# Reshaping a nanobody against a phage protein

The target is a phage protein, or possibly one domain of it: MKIKPIASNMTELTVPNAVVLFSYETPVACESNGTYYRTEYKWSQTTTRHINKWLDGVVAEIKPQEFFNNLVGA

The starting binder is a 121-residue nanobody: QVQLVESGGGLVQAGGSLRLSCAASGYTSSINIVGWFRQAPGKEREGVAAMLWRGGGTLYADSVKGRFTISRDKGKNTVYLQMDSLKPEDTATYYCAAVTLNPHGPNELHWGQGTQVTVSS

The two are predicted to dock like this:
């Protein structure tokens, strides 16, 4: 497990099977085996901007928020 | 700035327990994620436990799951690691880490100085 601050209010947490993006304290996107995933839940415009910045044009599959919560035991 | 100070390390026999503490001071209102990391000689530093500071969500490395418990006392700005059923392979320097939110630039990662845990067989 590794932890990396990457920008204002954005942190990456590396777990065995994924790199997880946190917007503030919320897991909202991840990369696993070359595939990117993003939450279907709309938290805020700021969180949407964090996700878009992190993806940097990569197309992500949409998953329910519970999917991301389960990656980090939330 | 946030300062982190670990304590509670020591020498313990295999099967024993220790409780580590990490006292946070300074600008603690911005603490976002806290965790415990360890590094044995010749190995990379690895995270063993992490906690979302406000919400309390926890995450553990597979090697410590069921044996280690992270907790916090928000009133004391202190993070704990309860280590049970200790094994010789848990021998390492243990570091407290905190990510702090920074509205004026990248979030910041802060480290303590470390506390030694030695588990003898």
């Amino acid at each position: 497990m590794k932890i990396k601050p990457i920008a204002s209010n954005m942190t990456e947490l590396t777990v065995p099977n994924a790199v997880v993006l946190f917007s503030y304290e919320t897991p909202v996107a991840c990369e696993s085996n070359g595939t990117y995933y993003r939450t279907e839940y709309k938290w805020s415009q700021t969180t949407t901007r964090h996700i878009n910045k992190w993806l940097d044009g990569v197309v992500a599959e949409i998953k329910p928020q519970e999917f991301f919560n389960n990656l980090v035991g939330a | 700035q946030v300062q982190l100070v670990e304590s509670g390390g020591g020498l313990v026999q295999a099967g024993g327990s220790l409780r580590l503490s990490c006292a946070a001071s300074g600008y603690t209102s911005s603490i976002n994620i806290v965790g415990w990391f360890r590094q044995a000689p010749g190995k990379e530093r690895e995270g063993v436990a992490a906690m979302l500071w406000r919400g309390g969500g926890t995450l553990y490395a597979d090697s410590v799951k069921g044996r280690f418990t992270i907790s916090r006392d928000k009133g004391k700005n202190t993070v704990y690691l309860q280590m049970d059923s200790l094994k010789p392979e848990d021998t390492a320097t243990y570091y407290c880490a905190a990510v702090t939110l920074n509205p004026h630039g990248p979030n910041e990662l802060h480290w303590g100085q470390g506390t030694q845990v030695t588990v003898s067989s």

Residues are numbered sequentially along each chain, not by an antibody scheme. The site combines a largely hydrophobic patch (target Met1, Ile3, Pro5, Phe22) with a more polar stretch from Ala7 to Thr11. The binder's CDR3 loop follows that stretch, CDR1 rests on target Ile3 and Thr11, and CDR2 reaches target Phe22 and Glu25.

Nothing here is measured in a lab: every structure and outcome is a computed prediction.

## 1. Arg54Gly, Asn102Gln and Gly105Pro

Are these swaps an upgrade? No, more of a predicted sidegrade, so the starting binder remains the working design. Backbone hydrogen bonds to target Glu25 and Ser8 disappear, along with some nearby packing. Binder Leu101 gains contact with target Glu25, which may partly compensate.

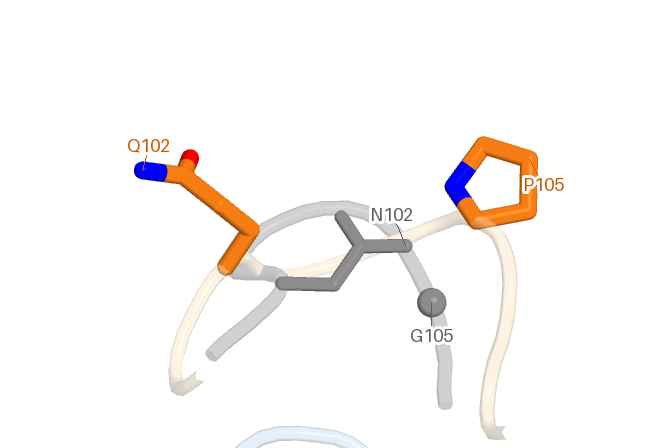
Asn102Gln and Gly105Pro, with old side chains gray and new ones orange; target residues, otherwise blue, are too distant to appear. Each close-up shows one of several predicted models, with close polar atoms joined by dashes; the description keeps to bonds found in a majority of the models.

## 2. Gly105Arg, Asn107Asp and Leu109Phe

What do these swaps do to affinity? They lower predicted affinity sharply. Binder Asn107 normally hydrogen-bonds to target Ala7, Asn9 and Thr11, while binder Leu109 covers target Ile3 and Pro5. Aspartate lacks asparagine's side-chain hydrogen-bond donor, a plausible cost, but the candidate cannot be placed reliably enough to tell.

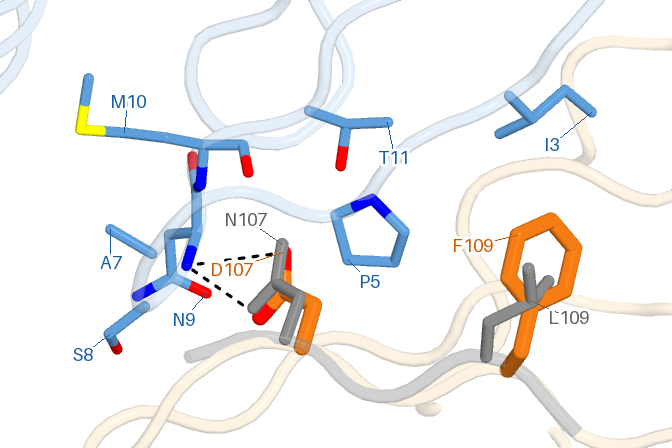
Asn107Asp and Leu109Phe beside target Ile3, Pro5 and Ala7 through Thr11.

## 3. Asn32His, Arg54Asn and Val99Gly

Should this candidate bind worse than the working design? Yes, it is predicted to bind far worse. Glycine removes the valine side chain that lies against target Ile3 and Thr11, possibly leaving a hollow. With three swaps and an uncertain binding position, the cause stays open.

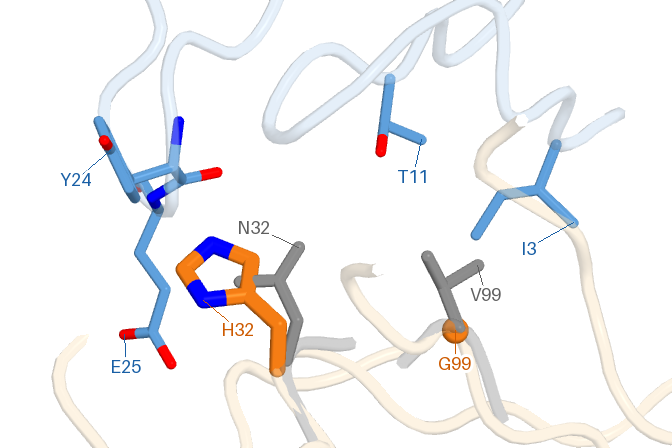
Asn32His and Val99Gly laid onto the earlier pose, near target Ile3, Thr11, Tyr24 and Glu25.

## 4. Leu52Met

Is Leu52Met an upgrade? No, it is modelled as a sidegrade, and leucine stays. Both side chains rest against target Phe22, suggesting that either hydrophobic shape suits this CDR2 position.

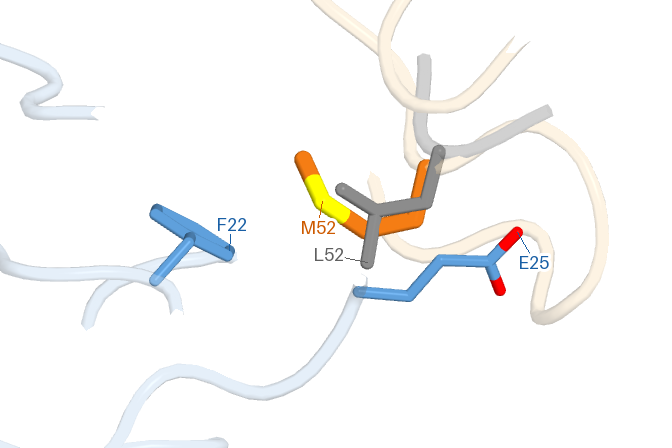
Leu52Met beside target Phe22 and Glu25.

## 5. Val99Thr, Gly105Asn and Pro106Gly

What do these CDR3 swaps do to affinity? They are expected to lower it. Binder Thr99 still meets target Ile3 but loses Thr11, and glycine gives up proline's contact with target Ala7. Reduced packing and a floppier loop could both contribute.

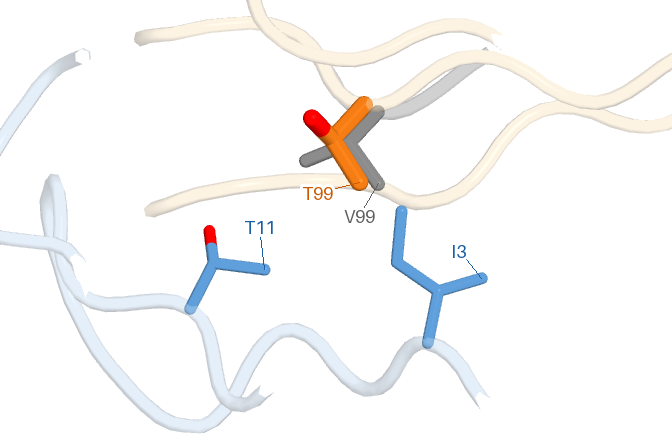
Val99Thr beside target Ile3 and Thr11.

## 6. Asn32Glu, Gly57Asp and Asn107Tyr

Should we expect weaker binding here? Yes, the prediction is much weaker, and no dependable arrangement emerges. Tyrosine may be too bulky for asparagine's niche by target Asn9 and Thr11, and the new glutamate could repel target Glu25.

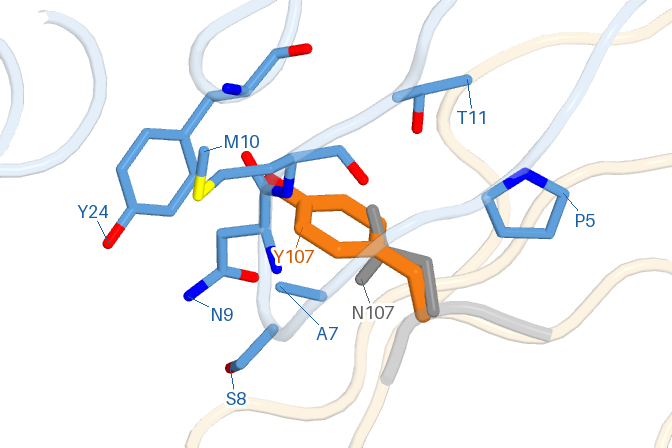
Asn107Tyr laid onto the earlier pose, near target Pro5, Ala7 through Thr11, and Tyr24.

## 7. Gly55Thr, Thr58Ala and Gly105Ser

Is this trio an upgrade? Yes, a predicted upgrade, and it becomes the working design. The contacts do not explain why: binder position 55 loses its backbone hydrogen bond to target Glu25, and all three new residues only graze the target. Replacing glycines might steady CDR2 and CDR3.

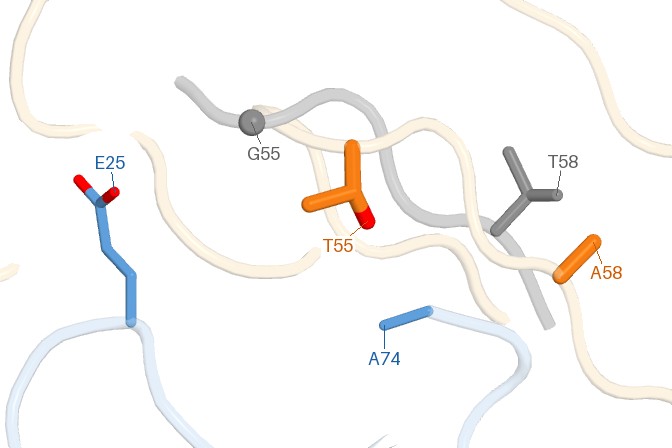
Thr58Ala and Gly55Thr with target Glu25 and Ala74.

## 8. Ser105Ala

What does Ser105Ala do to affinity? Nothing meaningful; computed affinity holds steady, and serine stays. Either residue merely brushes the target around Ser8, so the hydroxyl seems to add little.

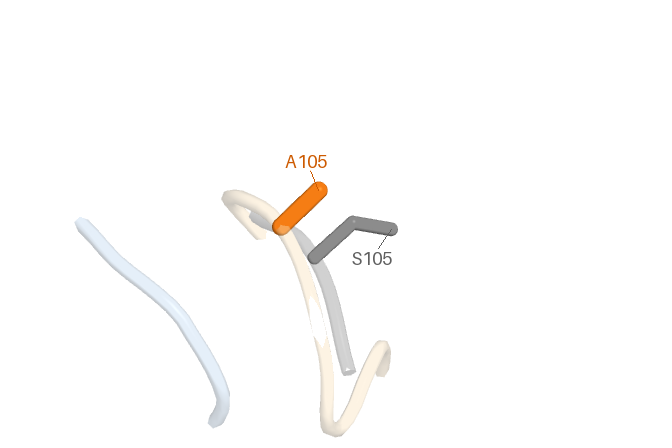
Ser105Ala, with no target residue close enough to draw.

## 9. Asn32Leu

Should Asn32Leu bind worse than the working design? No, it is predicted to bind better, and it is kept. In CDR1, asparagine hydrogen-bonds to the backbone of target Tyr24 and leans on Glu25. Leucine gives up that bond but keeps target Glu25 and adds Thr11 and Phe22. Hydrophobic packing beside the aromatic ring appears to be worth more than the polar link.

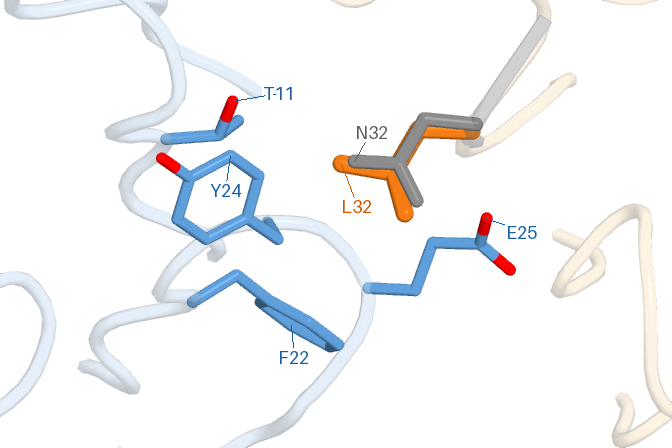
Asn32Leu among target Thr11, Phe22, Tyr24 and Glu25.

## 10. Asn107Val

Is Asn107Val an upgrade? No, it is a large predicted downgrade. Asparagine's side chain hydrogen-bonds to target Thr11 and the backbone of Asn9 and Met10, while its own backbone pairs with target Ala7. Valine loses all of this and settles against target Pro5, Ala7 and Ser8. Because the swap comes alone, it is good evidence that this polar network matters.

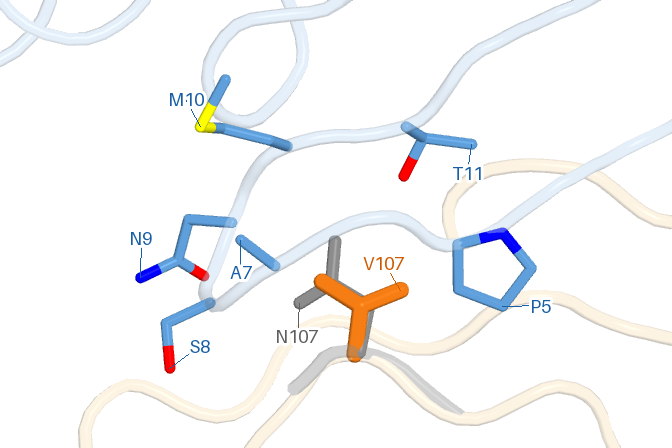
Asn107Val beside target Pro5 and Ala7 through Thr11.

## 11. Pro103Leu

What does Pro103Leu do to affinity? Modelled affinity falls steeply. This CDR3 position keeps its backbone hydrogen bond to target Ser8, and its neighbours even gain bonds. Binder Asp62 loses contact with target Pro16, but the contacts hardly explain so large a drop.

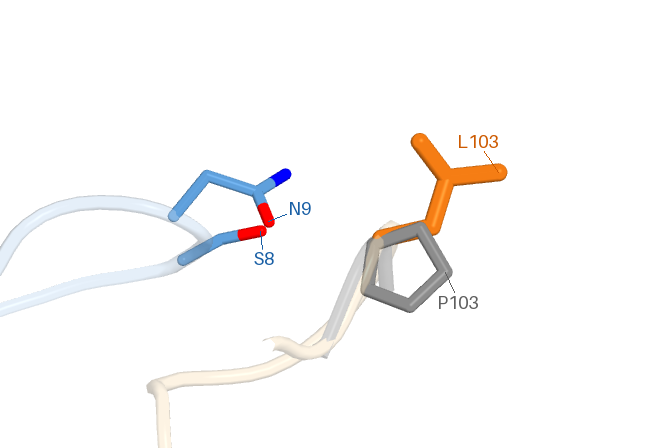
Pro103Leu beside target Ser8 and Asn9.

## 12. Pro103Ser

Should serine at that position bind worse than proline? No, it is expected to bind better, and it joins the working design. The bond to target Ser8 persists, and binder Asn102 gains a backbone hydrogen bond to target Asn9. Leucine brings that gain too, so the bond alone cannot be the reason. A small polar side chain may simply suit this polar turn better.

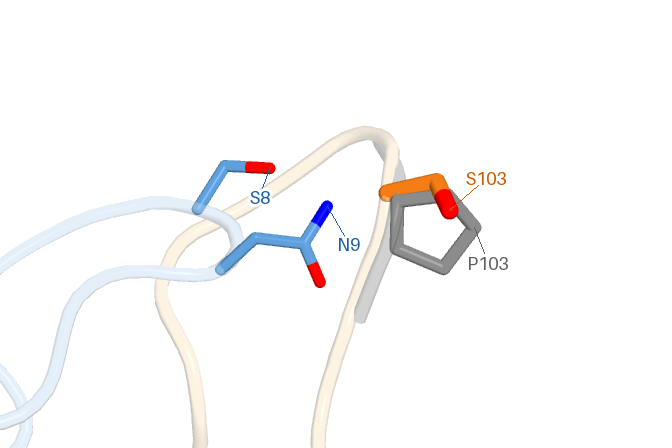
Pro103Ser beside target Ser8 and Asn9.

## 13. Leu32Gln, Leu101Tyr and Asn102Leu

Is this combination an upgrade? No, it is computed to be a severe downgrade. Binder Gln32 hydrogen-bonds to target Asn9 but abandons Thr11 and Phe22. Binder Tyr101 shifts from target Tyr24 and Glu25 to Asn9, and binder position 102 loses its backbone bonds to target Ser8 and Asn9. Any of these losses could matter.

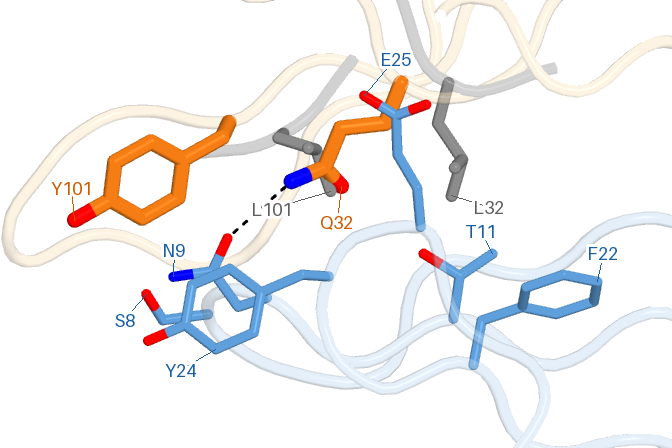
Leu32Gln and Leu101Tyr near target Asn9, Thr11, Phe22, Tyr24 and Glu25.

## 14. Thr55Gln

What does Thr55Gln do to affinity? It raises predicted affinity and is carried forward. Threonine has no lasting contact here, whereas the longer glutamine just reaches target Glu25 and Ala74 from CDR2. Binder Leu109 also gains packing against target Ile3, so the benefit may be partly indirect.

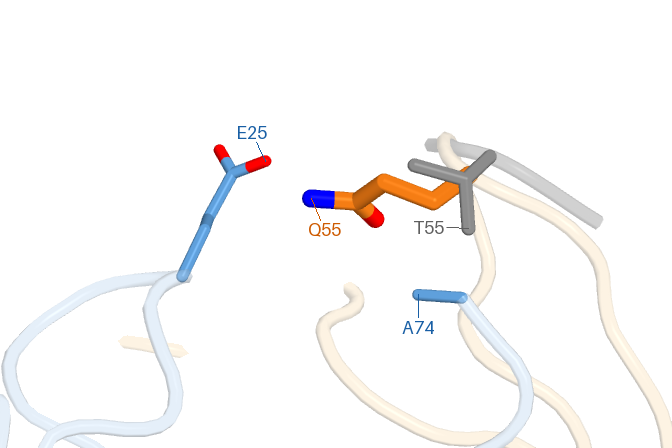
Thr55Gln with target Glu25 and Ala74.

## 15. Ala50Pro, Val99Arg and Leu109Met

Should this candidate bind worse than the working design? Yes, far worse by prediction, with no trustworthy placement on the target. Arginine brings bulk and charge to valine's spot against target Ile3, and proline may distort the binder strand near target Met1. Neither effect is isolated.

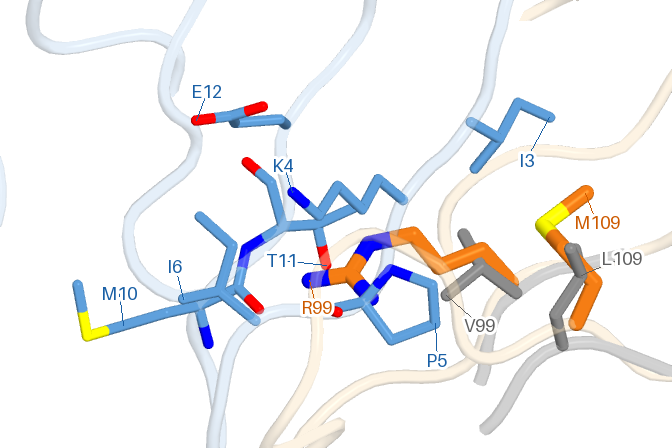
Val99Arg and Leu109Met laid onto the earlier pose, near target Ile3, Pro5 and Thr11.

## 16. Ala50Ile, Asn102Leu and Pro106Tyr

Are these swaps an upgrade? No, a large modelled downgrade. Binder Ile50 gains packing with target Met1 and Leu13, but binder position 102 loses its bond to target Ser8, and position 106 moves from target Ala7 to Ile3 and Lys4. Binder Leu32 also leaves target Thr11 and Phe22, suggesting that the new contacts come at the price of a shifted interface.

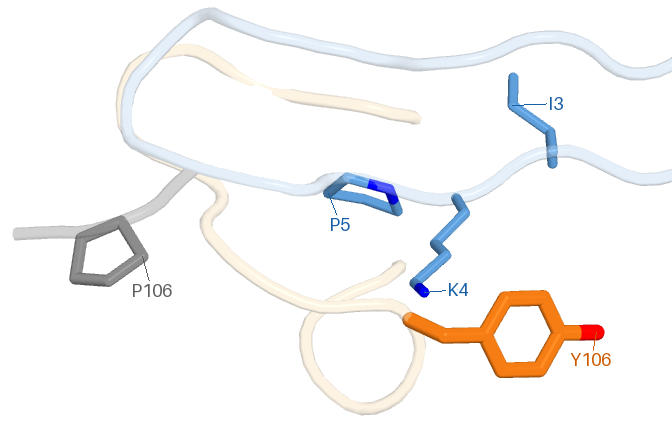
Pro106Tyr near target Ile3, Lys4 and Pro5, with the old binder laid onto the new pose.

## What this target wants

The best design carries Asn32Leu, Gly55Gln, Thr58Ala, Pro103Ser and Gly105Ser. It has a confidently modelled interface and is predicted to bind far better than the start.

Its sequence is: QVQLVESGGGLVQAGGSLRLSCAASGYTSSILIVGWFRQAPGKEREGVAAMLWRQGGALYADSVKGRFTISRDKGKNTVYLQMDSLKPEDTATYYCAAVTLNSHSPNELHWGQGTQVTVSS

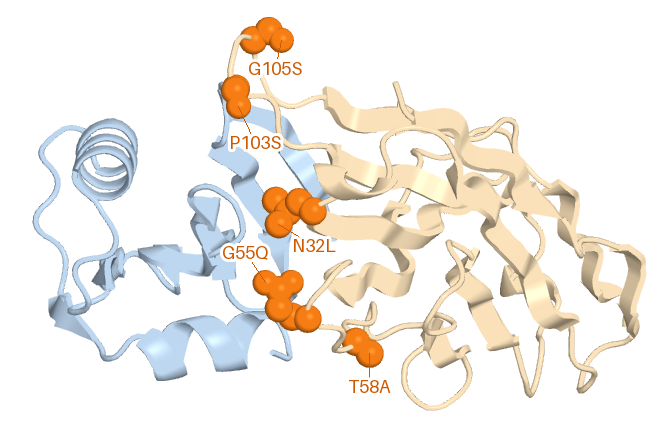
The final complex, with the target pale blue, the binder pale orange and side chains that differ from the start as orange spheres.

The predictions favor hydrophobic side chains over the target's strands: binder Leu32, Ile33 and Leu52 around target Phe22, and binder Phe37, Val99 and Leu109 around target Ile3. Methionine serves about equally at binder position 52.

Along target Ala7 to Thr11, they favor hydrogen bonds, above all from binder Asn107, supported by the backbones of Asn102 and a small Ser103. At the binder's rim, glutamine is preferred to threonine at 55, while 105 accepts serine or alanine.

The clearest binder swaps to avoid are valine at 107 and leucine at 103. Every other replacement of Asn107, and every replacement of Val99, also accompanies weaker predicted binding, though always alongside other swaps.